Target, a bacterial putative ATP/GTP-binding protein: MTWASRSEGTGQTSTPEELLGAAHAACFSMAFAKVLGDEGTPPETIQATAAVTFSQGTGITGSHLLVSATVPGLTSERFAELAEQAKQNCPVSVALAGVTVTLEASLA

Starting antibody Fv: VH: EVQLVQSGAEVKKPGSSVKVSCKASGGSLRDYSISWVRQAPGQGLEWMGVIIPLLDKTNYAQKFQGRVTITADESTSTAYMELSSLRSEDTAVYYCARRDVRGPGGGLRVYWGQGTLVTVSS VL: NFMLTQPHSVSESPGKTVTISCTRSSGDIGNNYVQWYQQRPGSAPTTVIYDNNQRPSGVPDRFSGSIDSSSNSASLTISGLKTEDEADYYCQSSSLSTFLWVFGGGTKLTVL

The site lies mainly on the target's β-strands. Target Leu66 is surrounded by heavy-chain Ile52, Leu55 and Val101 and light-chain Phe99, while target Glu104 forms a salt bridge with heavy-chain Arg99. Numbering is sequential along each chain and follows no antibody scheme. All structures and changes in binding come from computational prediction, not laboratory measurement.

## Variant 1: heavy-chain 99 and 105

Heavy-chain Arg99, the partner of target Glu104, changes to Thr, and heavy-chain Gly105, which has no consistent contact, to Tyr. The pair is predicted to destabilize the complex severely. The antibody cannot be placed reliably, and the effects of lost charge and added bulk cannot be separated here.

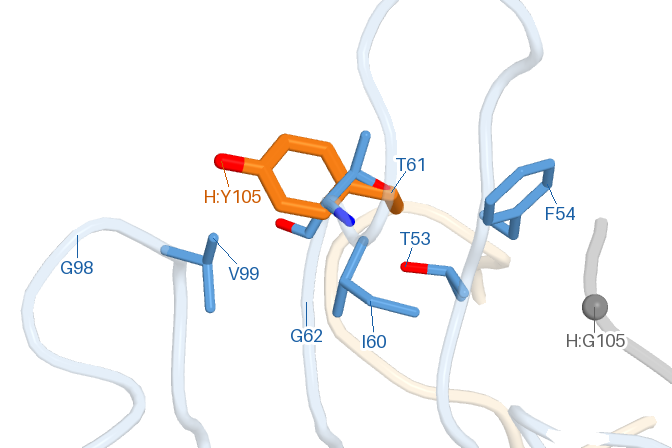
Heavy-chain Gly105 to Tyr, overlaid on the parent pose near target Thr53, Phe54 and Ile60, with the old residue gray, the new orange and the target blue. Here and below, any dashes link polar atoms that lie close in one sampled model; the discussion ignores those that don't recur across predictions.

## Variant 2: light-chain 96

Light-chain Leu96, whose backbone hydrogen-bonds to that of target Ala105, changes to Ser. This is predicted to be helpful, and the variant becomes the parent sequence. The backbone bond persists, light-chain Ser94 now meets target Glu104, and heavy-chain Lys57 bonds to the backbone of target Leu107. A smaller, polar side chain may let CDR-L3 settle against this strand.

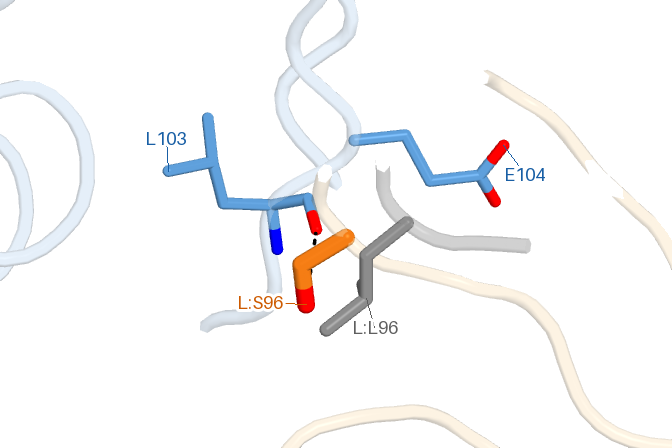
Light-chain Leu96 to Ser, beside target Leu103 and Glu104.

## Variant 3: heavy-chain 102, light-chain 97

Alanine replaces both heavy-chain Arg102, which grazes target Thr49 and Ala51, and light-chain Ser97, which grazes target Ala80, Ala105 and Ser106. The result is predicted to be very harmful. No dependable binding geometry emerges, and such faint contacts do not explain so large a loss.

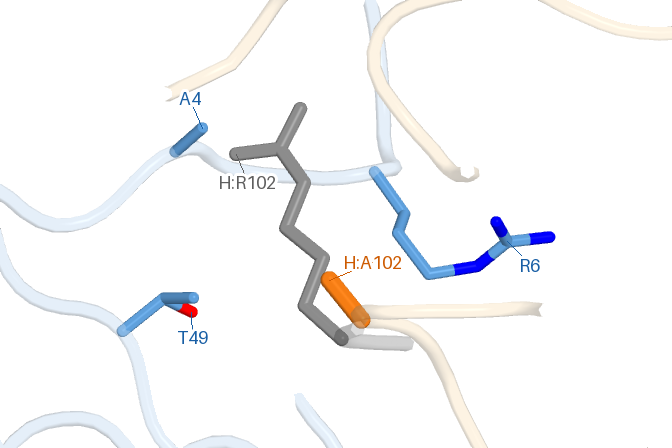
Heavy-chain Arg102 to Ala, with target Ala4, Arg6 and Thr49.

## Variant 4: heavy-chain 55 and 101

The changes are heavy-chain Leu55 to Ile and Val101 to Tyr. Both old residues touch target Leu66; the leucine also covers target Gln47 and Ala48, and the valine backbone bonds to target Thr49. Together the changes are predicted to destabilize the complex greatly, leaving its arrangement uncertain. Altered branching or a bulky ring may crowd this hydrophobic cluster.

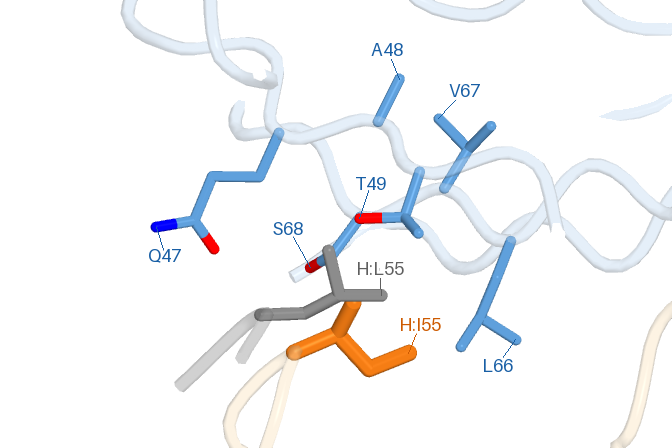
Heavy-chain Leu55 to Ile, against target Gln47, Ala48 and Leu66.

## Variant 5: heavy-chain 105 and 107

Heavy-chain Gly105, lightly touching target Glu17, Val52 and Phe54, changes to Met, and heavy-chain Gly107, just reaching target Thr53, to Tyr. The combination is predicted to be harmful. The methionine rests against target Glu17 and Phe54, while the tyrosine only brushes the latter. The added contact perhaps fails to repay the loss of glycine's backbone freedom at one or both positions.

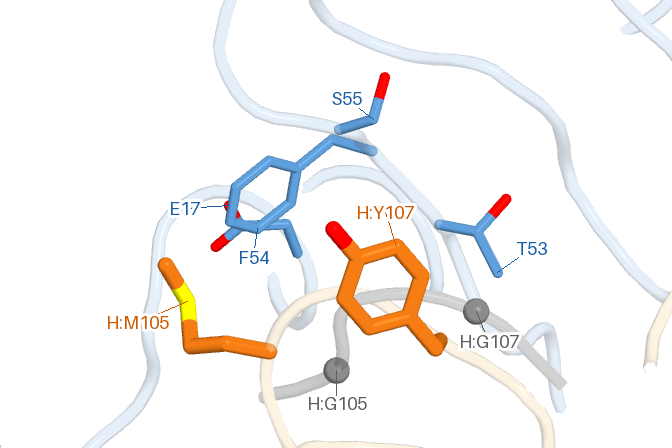
Heavy-chain Gly105 to Met and Gly107 to Tyr, near target Glu17, Thr53 and Phe54.

## Variant 6: heavy-chain 57 and 108, light-chain 32

Heavy-chain Lys57, hydrogen-bonded to target Ser106 and the Leu107 backbone, changes to Trp. Heavy-chain Leu108, against target His64, changes to Gln, and light-chain Asn32, bonded to the target Leu103 backbone, to Tyr. These changes are predicted to be highly harmful, and no clear pose results. Lost hydrogen bonds or lost nonpolar packing could be responsible.

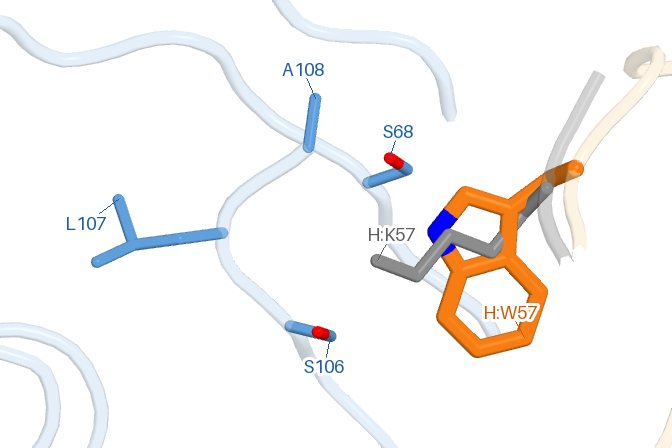
Heavy-chain Lys57 to Trp, overlaid on the parent pose near target Ser68, Ser106 and Leu107.

## Variant 7: heavy-chain 106 and 107, light-chain 96

Heavy-chain Gly106 to Phe and Gly107 to Asn replace residues that skim target Phe54 and Thr53, respectively. Light-chain Ser96, paired through its backbone with target Ala105, changes to Ala. The set is predicted to destabilize the complex sharply. Without a trustworthy structure, a stiffened CDR-H3 and the missing serine hydroxyl are both possible causes.

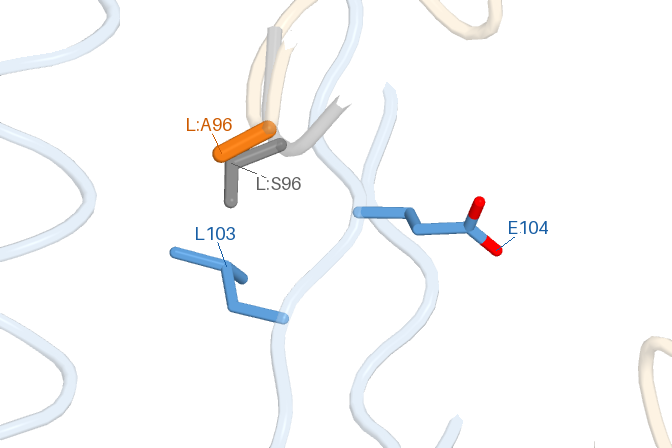
Light-chain Ser96 to Ala, beside target Leu103 and Glu104.

## Variant 8: heavy-chain 101, light-chain 95 and 97

Heavy-chain Val101, which engages target Thr49 and Leu66, changes to Pro. Light-chain Ser95, glancing off target Glu104, changes to Glu, and light-chain Ser97, close to target Ala80, Ala105 and Ser106, to Asp. The variant is predicted to be severely harmful and has no reliable placement. Proline may disturb the backbone bond to target Thr49, and the new carboxylates may repel target Glu104.

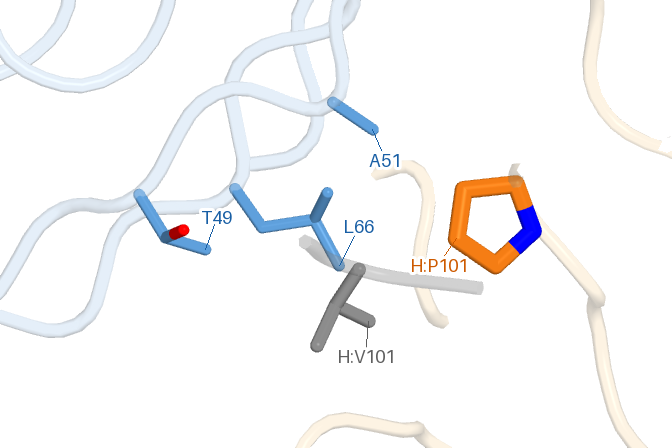
Heavy-chain Val101 to Pro, overlaid on the parent pose with target Thr49, Ala51 and Leu66.

## Variant 9: heavy-chain 99

Heavy-chain Arg99, salt-bridged to target Glu104, changes to Ser. This alone is predicted to destabilize the complex strongly, and the pose becomes indeterminate. A short, neutral side chain probably cannot replace arginine's reach and charge. The threonine at this position may therefore have been enough to account for variant 1.

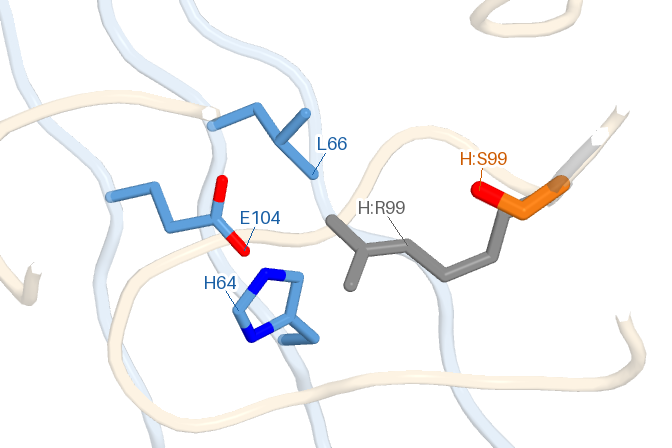
Heavy-chain Arg99 to Ser, overlaid on the parent pose with target His64, Leu66 and Glu104.

## Variant 10: heavy-chain 104 and 105

Heavy-chain Pro104, lying against target Thr15 and Glu18, changes to Gly. Heavy-chain Gly105, in marginal contact with target Glu17, Val52 and Phe54, changes to Glu. The pair is predicted to stabilize the complex, and both enter the parent sequence.

The new glycine forms backbone-to-backbone hydrogen bonds with target Val52 and Phe54, and the glutamate leans on that phenylalanine, although heavy-chain Leu55 loses target Ala48. Removing proline frees an amide NH and loosens the backbone, plausibly letting the loop pair with the target, but neither change is tested alone.

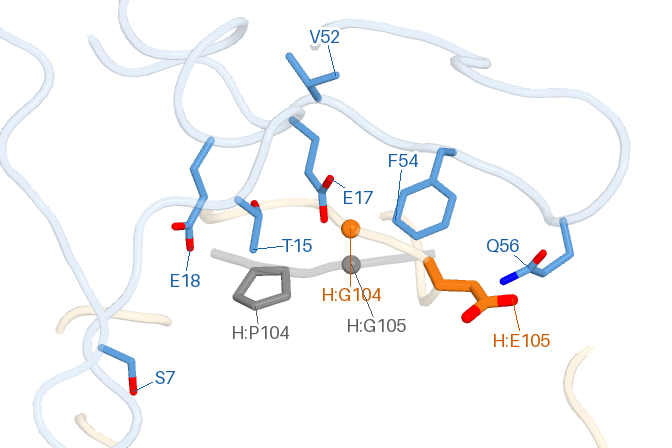
Heavy-chain Pro104 to Gly and Gly105 to Glu, among target Thr15, Glu18, Val52 and Phe54.

## Variant 11: light-chain 96

Light-chain Ser96, now bonded to the backbones of target Leu103 and Ala105, changes back to Leu. The reversal is predicted to be harmful, so serine stays. Leucine keeps only the bond to target Ala105. Heavy-chain Leu55 regains target Ala48 and heavy-chain Asn59 bonds to target Ser106, but these gains apparently do not offset the lost hydroxyl.

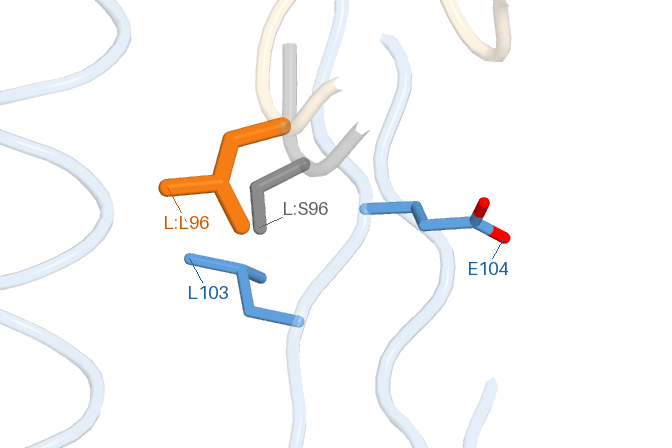
Light-chain Ser96 to Leu, beside target Leu103 and Glu104.

## Variant 12: heavy-chain 55, light-chain 33 and 98

Heavy-chain Leu55, against target Gln47 and Leu66, changes to Phe. Light-chain Tyr33, against target Thr100, and light-chain Thr98, just reaching target Ala105 and Ser106, both change to Ser. Predicted to be helpful as a group, all three join the parent sequence.

The phenylalanine spans target Gln47, Ala48, Leu66, Val67 and Ser68. Light-chain Ser33 meets target Thr102, and light-chain Ser98 pairs backbones with target Ala105. Heavy-chain Ile52 and Leu108 gain contact with target Leu66 and Ala51, respectively, and light-chain Asn31 with target Glu84. In exchange, the heavy-chain Arg99 salt bridge disappears, as do heavy-chain bonds to target Leu107 and Phe54. A broad ring across two strands and smaller light-chain residues may together allow a closer fit.

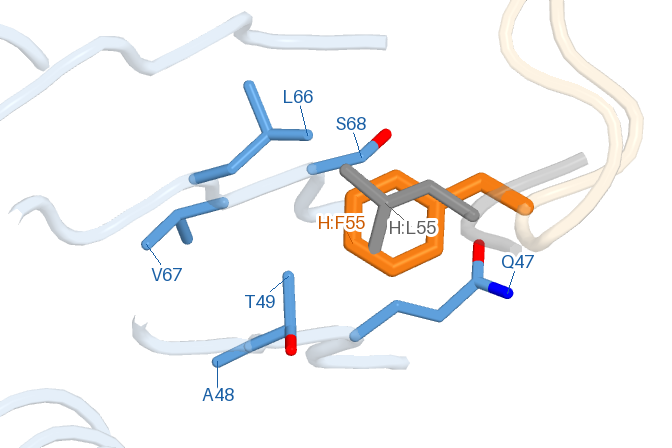
Heavy-chain Leu55 to Phe, with target Gln47 through Thr49 and Leu66 through Ser68.

## Variant 13: light-chain 95, 96 and 100

Light-chain Ser95, backbone-paired with target Ala105, changes to Lys. Light-chain Ser96, which now touches target Ala80 and hydrogen-bonds to target Glu84 on a helix, changes to Asp. Light-chain Leu100, grazing target Glu104, changes to Ile. The trio is predicted to destabilize the complex greatly.

The lysine and isoleucine hold no lasting contact, and the aspartate scarcely reaches target Ala80, possibly repelled by target Glu84. The heavy-chain Arg99 salt bridge returns, but several heavy-chain packing contacts are lost.

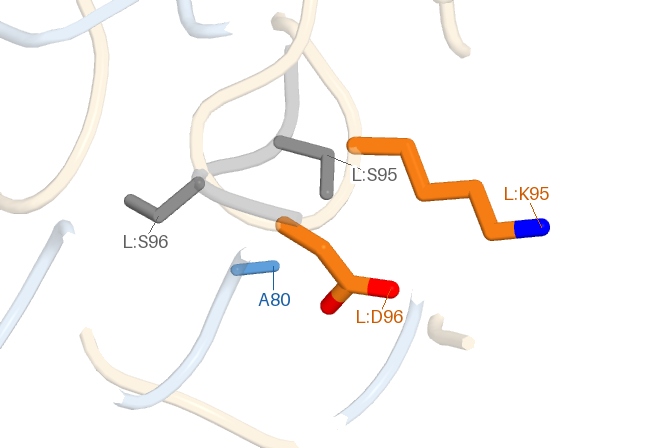
Light-chain Ser96 to Asp and Ser95 to Lys near target Ala80, with the parent antibody overlaid on the variant's pose.

## Variant 14: light-chain 96

Light-chain Ser96, in contact with target Ala80 and Glu84, changes to Val. This is predicted to be very harmful. Valine touches target Ala80 and Leu103 and pairs backbones with target Ala105, but the bond to target Glu84 is gone. Light-chain Ser95 loses its backbone pairing, and packing around target Leu66 and Ser68 thins. Heavy-chain Arg99 and Arg102 gain salt bridges, yet a small hydrogen-bonding side chain here seems to matter more.

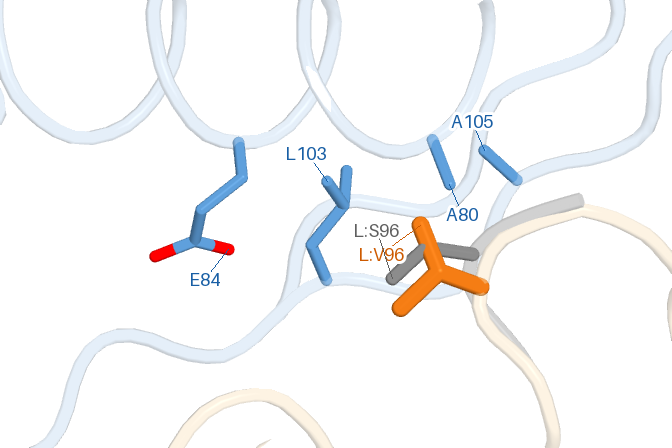
Light-chain Ser96 to Val, among target Ala80, Glu84, Leu103 and Ala105.

## What the target favors

The best design is variant 12, predicted to form a far more stable complex than the starting antibody: VH: EVQLVQSGAEVKKPGSSVKVSCKASGGSLRDYSISWVRQAPGQGLEWMGVIIPLFDKTNYAQKFQGRVTITADESTSTAYMELSSLRSEDTAVYYCARRDVRGGEGGLRVYWGQGTLVTVSS VL: NFMLTQPHSVSESPGKTVTISCTRSSGDIGNNSVQWYQQRPGSAPTTVIYDNNQRPSGVPDRFSGSIDSSSNSASLTISGLKTEDEADYYCQSSSSSSFLWVFGGGTKLTVL

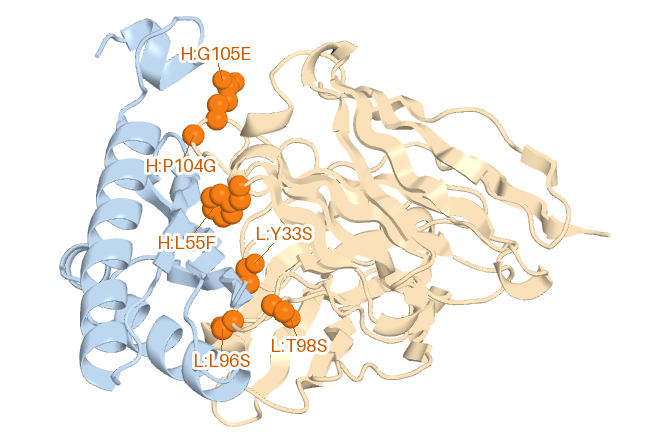
The final complex, with the target pale blue, the antibody pale orange and side chains that differ from the start as orange spheres.

The predictions favor a hydrophobic cover over target Leu66, supplied by heavy-chain Ile52, Phe55 and Val101 and light-chain Phe99, with heavy-chain Leu108 against target His64. They also favor backbone pairing with the target's strands: heavy-chain Gly104 with target Val52, light-chain Asn31 with target Leu103, and light-chain Ser95, Ser97 and Ser98 with target Ala105.

The clearest individual preferences are for small, polar serine over leucine or valine at light-chain 96, and for arginine over serine at heavy-chain 99, although its salt bridge is absent from the final complex. Evidence from grouped changes is less certain, but argues against charged residues in the CDR-L3 serine run, proline or tyrosine at heavy-chain 101, and aromatic bulk at heavy-chain 105 to 107.